The target is a DUF1830 domain-containing protein from an unclassified Pseudanabaena.

Target sequence: MSKRCLCQYRNLERSVRVVRAASDKNCYIERSVFPQQYFVFWATRDTTLEVFSSLSAHLLLEDRISCDRLEVGEGDRDVF

Starting nanobody, numbered sequentially: EVQLVESGGGLVQAGGSLRLSCVASGISLEEEMMAWYRQPPGNERDWVATIPDDRRLYADSVKGRFTVSRDNAKNTLYLQMNSLEPEDTATYYCWDQDSDIWGQGTLVTVSS

All structures and binding outcomes here are computed predictions, and none has been checked by experiment.

The first variant, R55→T/Q97→V/D98→Y, changes CDR2 and CDR3 of the starting nanobody, which the model cannot place reliably on the target. It ranks lower than the start. Its own placement is also uncertain, so contacts offer no explanation.

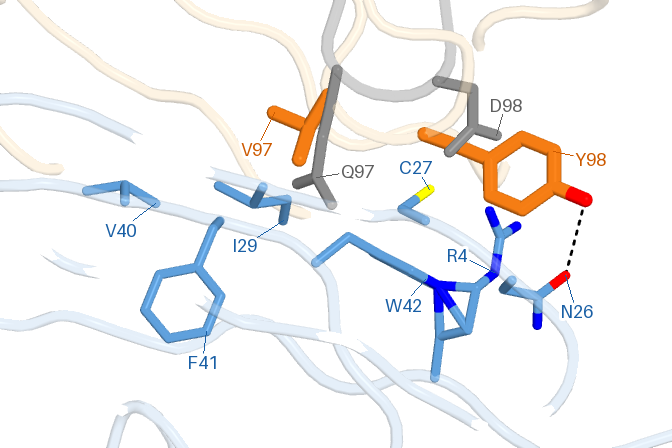
Q97→V and D98→Y near target R4, F41 and W42, with old side chains gray, new ones orange and target residues blue. Here and below, any dashes link polar atoms that lie close in one sampled model; the discussion ignores those that don't recur across predictions.

R56→I replaces a charged CDR2 residue of the same unplaced design. Predicted affinity is about the same. Binder I56 finds no consistent partner on the target, and the start remains the running best.

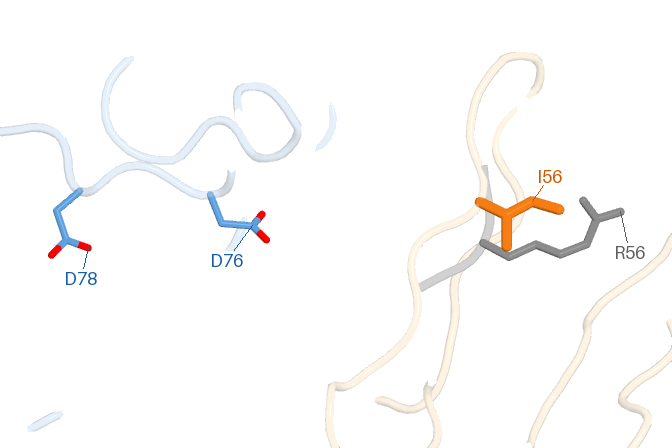
R56→I with target D76 and D78.

M33→L/D53→E alters CDR1 and CDR2, again with no dependable contacts to go on. This variant is predicted to bind better and becomes the running best. It settles into a defined position, with binder L33 against target F41 and W42 and binder E53 also against W42. Leucine plausibly suits this aromatic patch, though either substitution could be responsible.

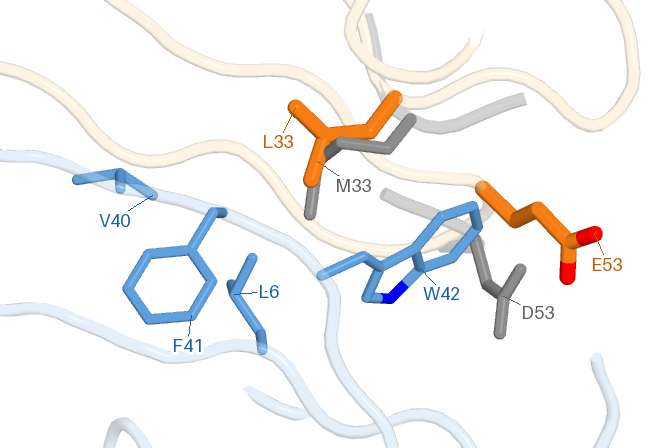
M33→L and D53→E with target V40, F41 and W42.

L33→D/D98→E changes the leucine on target F41 and W42 and a CDR3 aspartate that forms a salt bridge with target R4. The pair is predicted to weaken binding. The binding mode becomes uncertain, perhaps because a carboxylate is costly to bury against aromatic rings.

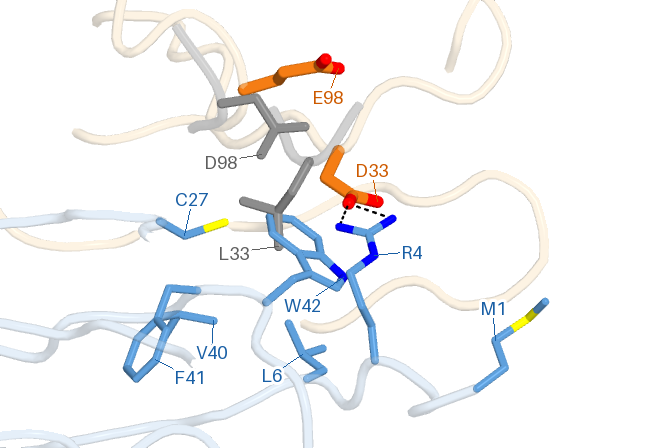
L33→D and D98→E with target R4, F41 and W42.

In D54→F/R55→A/D98→E, the old D54 grazes target R77 and V79, and D98 pairs with target R4. Binder R55 lies against target L6 and V72 and hydrogen-bonds to the backbone of G73. The variant is less likely to bind, by the model, and has no settled position. Alanine cannot reach as far as arginine, but the three effects cannot be separated.

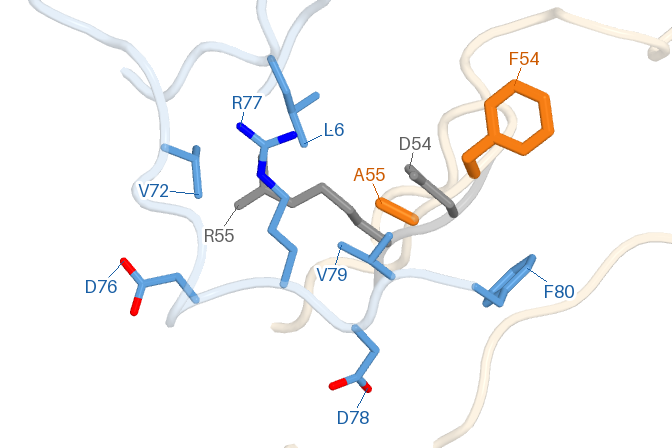
R55→A and D54→F with target L6, V72, R77 and V79.

Y58→F removes the hydroxyl from a CDR2 tyrosine that has no regular contact with the target. Predicted affinity is lower. The model no longer places the nanobody reliably, which the contacts do not explain.

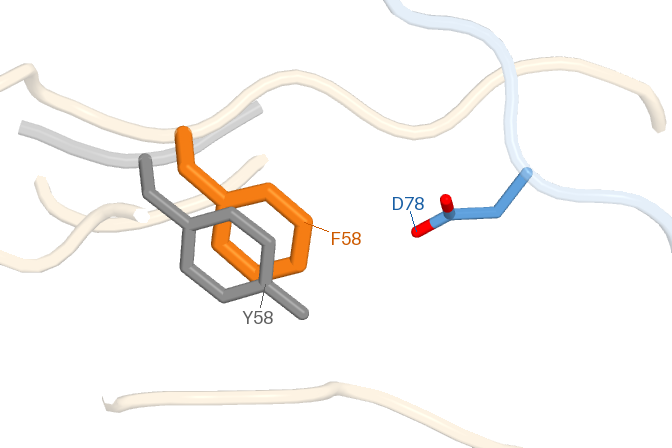
Y58→F with target D78.

D54→G/D98→Y replaces two aspartates, one brushing target R77 and V79 and the other paired with target R4. The variant ranks lower. No clear binding mode emerges, and either the lost charge pair or a more flexible CDR2 could contribute.

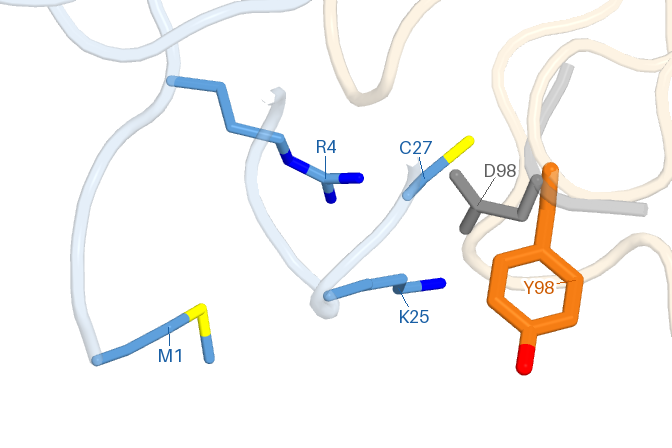
D98→Y with target R4, K25 and C27.

L33→I/D98→E returns to the residues touching target F41 and W42 and target R4, respectively. It is predicted to bind far worse, and its placement is uncertain. The drop exceeds that of L33→D/D98→E, which suggests that hydrophobicity alone is not enough at position 33 and that isoleucine's branching fits poorly.

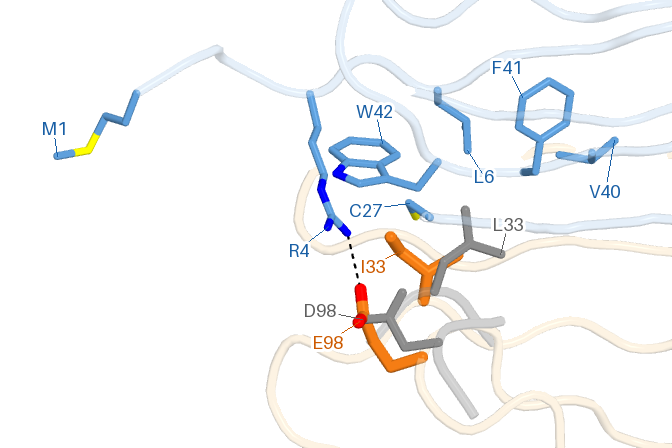
L33→I and D98→E with target R4, F41 and W42.

P52→M/R55→M/Q97→W changes three contacting residues. Binder P52 rests on target L6 and W42, and binder R55 meets target L6, V72 and G73. Binder Q97 lies along target F41 and W42, hydrogen-bonding to the latter's backbone. Predicted affinity is lower, with no dependable placement. Lost hydrogen bonds or the bulk of tryptophan may be the cause.

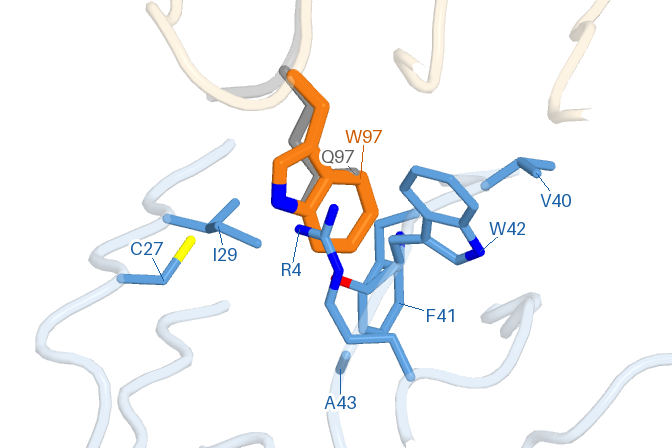
Q97→W laid onto the earlier design's pose, with target F41 and W42.

E53→P replaces the CDR2 glutamate that leans on target W42. It is predicted to strengthen binding greatly and becomes the running best. The proline keeps the W42 contact, while binder L57 shifts from target L6 to V40 and binder R55 loses its packing against target V72. Proline may stiffen the loop in a shape that suits this version of CDR2.

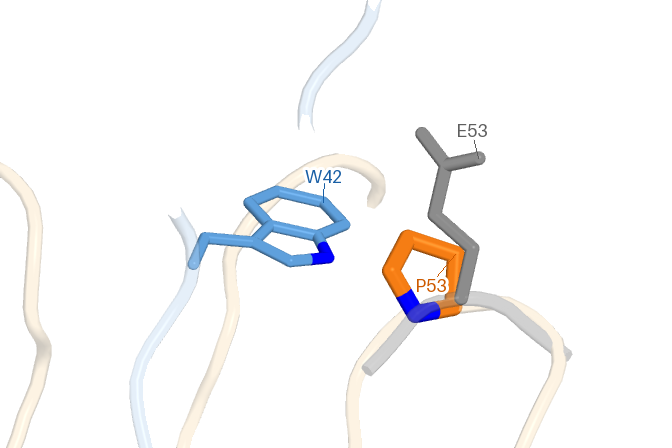
E53→P with target W42.

P53→E/L57→M/Y58→F changes CDR2 residues that touch target W42, target V40 and V72, and, faintly, target D76, in that order. The variant is much less likely to bind, by the model. Binder E53 and F58 find no lasting partners, and binder M57 meets target L6, Q8 and V72 but not V40. New framework hydrogen bonds form to target Q37 and Y38, but binder L33 loses target F41, P52 loses target L6 and Y37 loses target R31. The nanobody appears to slip off its hydrophobic footing.

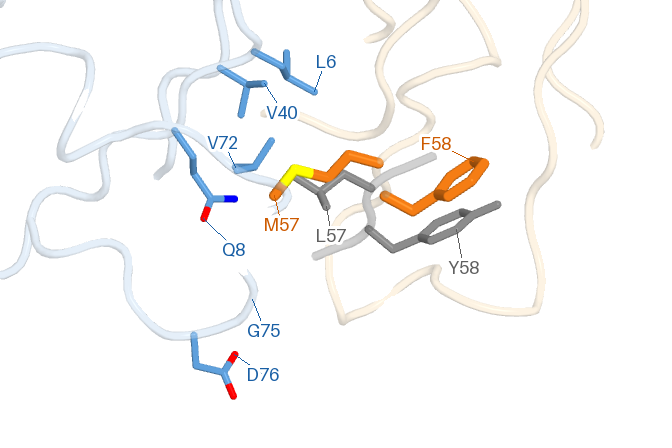
L57→M and Y58→F with target L6, Q8, V40 and V72.

P52→F/L57→M replaces the proline on target L6 and W42 and the leucine on target V40 and V72. It ranks far lower, and the model cannot settle on a position. L57→M is shared with the previous variant, making it a suspect, though it is never tested alone.

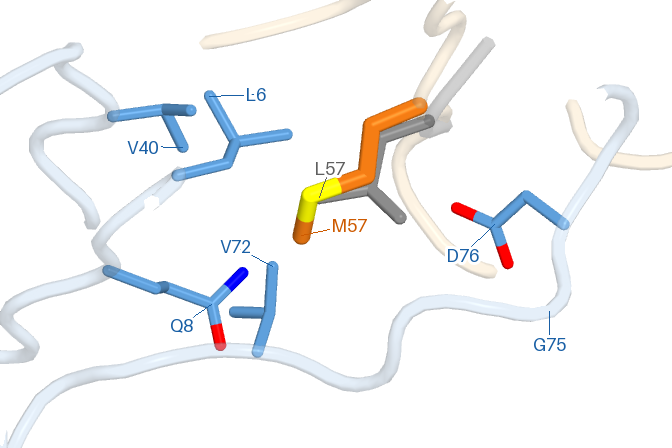
L57→M with target L6, V40 and V72.

P52→F/P53→E/Y58→F changes both prolines on target W42, of which P52 also touches target L6, and the tyrosine skimming target D76. It is predicted to bind better and becomes the running best. Binder F52 spans target R4, L6 and W42, and binder F58 reaches target F80. Binder E53 takes over the salt bridge to target R4 from D98, which now hydrogen-bonds to target W42. Binder E31 adds a backbone hydrogen bond to target R4. Each substitution has appeared in a lower-ranking variant, so the gain probably depends on their combination, with L57 retained.

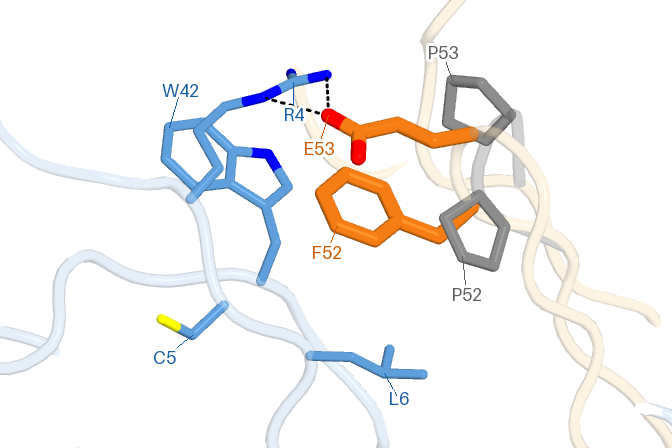
P52→F and P53→E with target R4, L6 and W42.

L33→R/L57→G replaces the leucines on target F41 and W42 and on target V40 and V72. Predicted affinity is much lower, and the binding mode is no longer defined. A charge at one hydrophobic patch and a missing side chain at the other are both plausible causes.

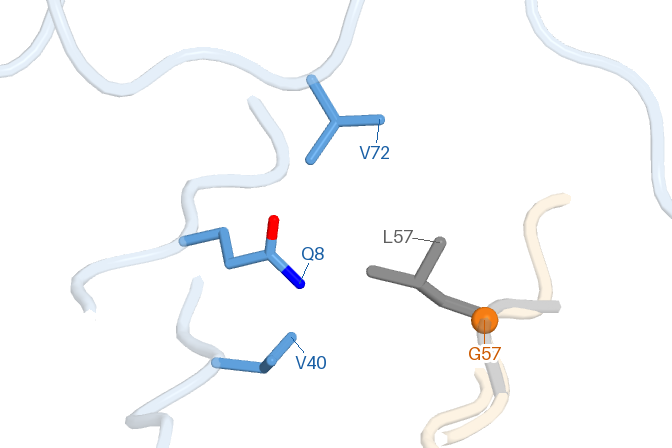
L57→G laid onto the earlier design's pose, with target Q8, V40 and V72.

R55→K changes an arginine that touches target L6 and hydrogen-bonds to the backbone of target V72 and G73. The ranking is essentially unchanged, and the running best keeps R55. Lysine retains the L6 contact and meets target R77 but lacks the hydrogen bonds, suggesting that a long basic side chain is sufficient here.

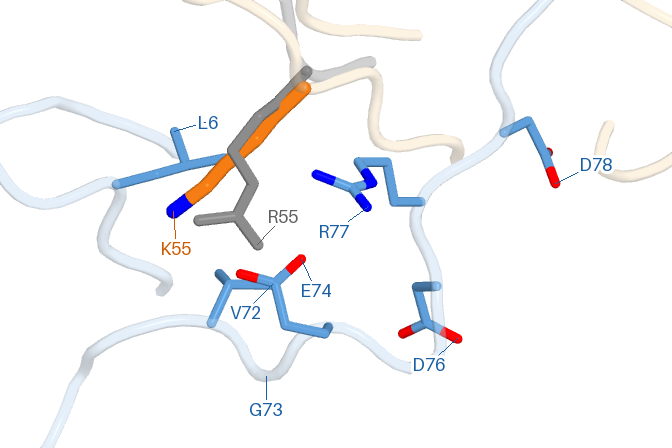
R55→K with target L6, V72, G73 and R77.

E53→T/D54→S/R56→N replaces the glutamate paired with target R4, an aspartate just touching target D78, and an arginine joined to D78 by a backbone hydrogen bond. The set is predicted to weaken binding. Binder T53 and S54 make no persistent contacts, while binder N56 rests against target V79. Losing the salt bridge may matter in this version of the loop, though that effect is not isolated.

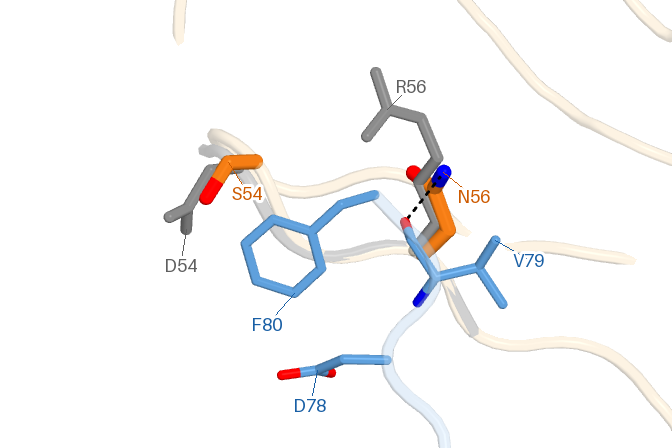
R56→N and D54→S with target D78, V79 and F80.

L33→F enlarges the side chain on target F41 and W42. The variant is predicted to bind far worse. The ring keeps both contacts and adds target L6 and V40, and binder Q97 gains target I29. However, binder F52 loses target R4 and L6, and binder E31 loses its hydrogen bond to R4. The larger residue seems to crowd F52 out of place.

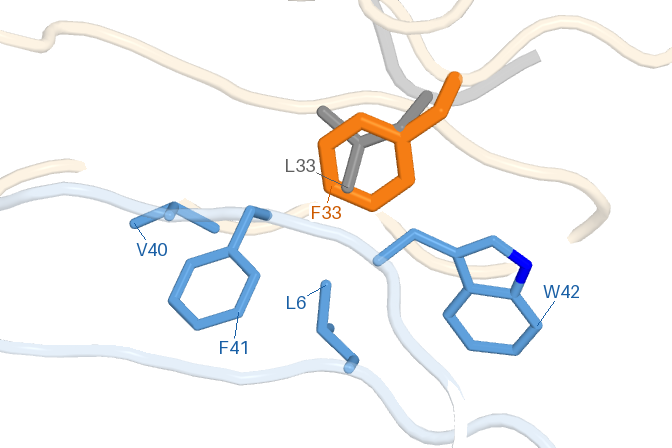
L33→F with target L6, V40, F41 and W42.

E31→Q/T50→V changes a CDR1 glutamate with a backbone hydrogen bond to target R4 and a CDR2 threonine against target V40. It ranks much lower. Binder V50 still meets V40, but binder Q31 only grazes R4. Removing a negative charge near that arginine may loosen the contact, though the loss of the threonine hydroxyl could also matter.

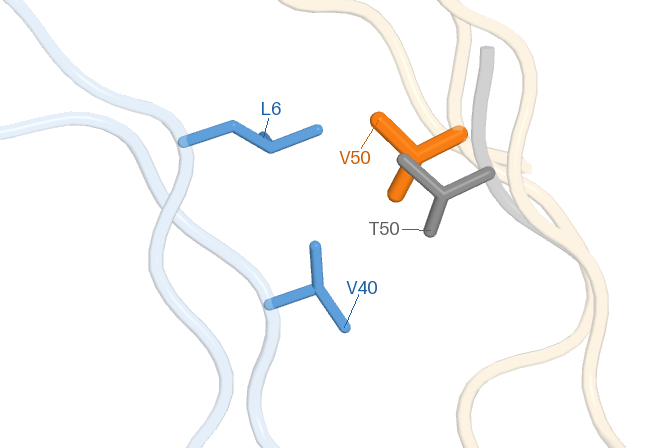
T50→V with target L6 and V40.

E53→Y/D54→Y/W95→L replaces the partner of target R4, the aspartate beside target D78, and a CDR3 tryptophan lying against target R31 and F39. The variant is far less likely to bind, by the model, and cannot be placed reliably. It gives up both a charge pair and a broad aromatic surface, and either loss could explain the drop.

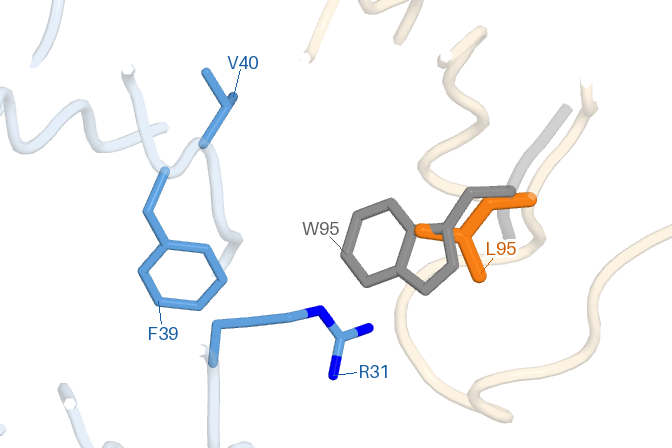
W95→L with target R31, F39 and V40.

The overall best is the P52→F/P53→E/Y58→F variant, which differs from the start by M33→L/P52→F/D53→E/Y58→F. It ranks far higher than the start, and its predicted interface is confident.

Its sequence: EVQLVESGGGLVQAGGSLRLSCVASGISLEEELMAWYRQPPGNERDWVATIFEDRRLFADSVKGRFTVSRDNAKNTLYLQMNSLEPEDTATYYCWDQDSDIWGQGTLVTVSS

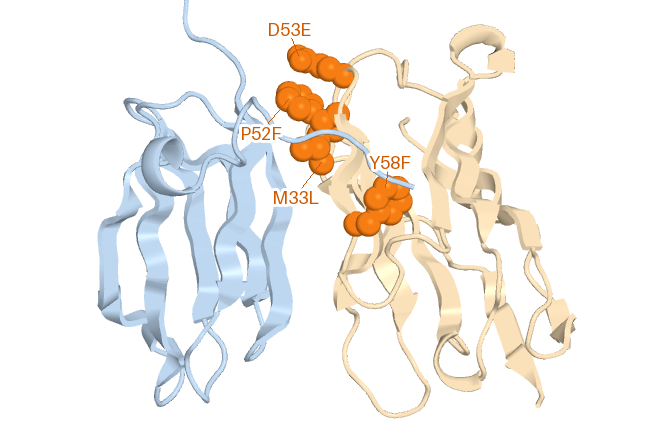
The whole final complex, with the target pale blue, the binder pale orange and side chains that differ from the start as orange spheres.

The predictions favor a binder that covers the target's hydrophobic strand residues L6, V40, F41 and W42 with closely fitting side chains. That means leucine at binder 33, phenylalanine at 52, threonine at 50 and leucine at 57, with Q97 hydrogen-bonding to the backbone of target W42. Around target R4, they favor E31 and E53, with D98 bonded to target W42. Glutamate at 53 and phenylalanine at 58, which meets target F80, are favored in combination with F52, whereas proline does better at 53 in the P52 loop. Position 55 accepts arginine or lysine. Binder W95 and framework residues Y37, E44, R45, D46, W47 and W102 extend the modelled interface over target R31, F34 and Q37 to V40, though the framework is never varied.

The clearest thing to avoid is an aromatic ring at binder 33, where extra contacts come at a neighbor's expense. Variants that put a charge or isoleucine there, or that replace L57, W95, Q97, D98, E31 or T50, also rank lower, although those substitutions are only tested alongside others.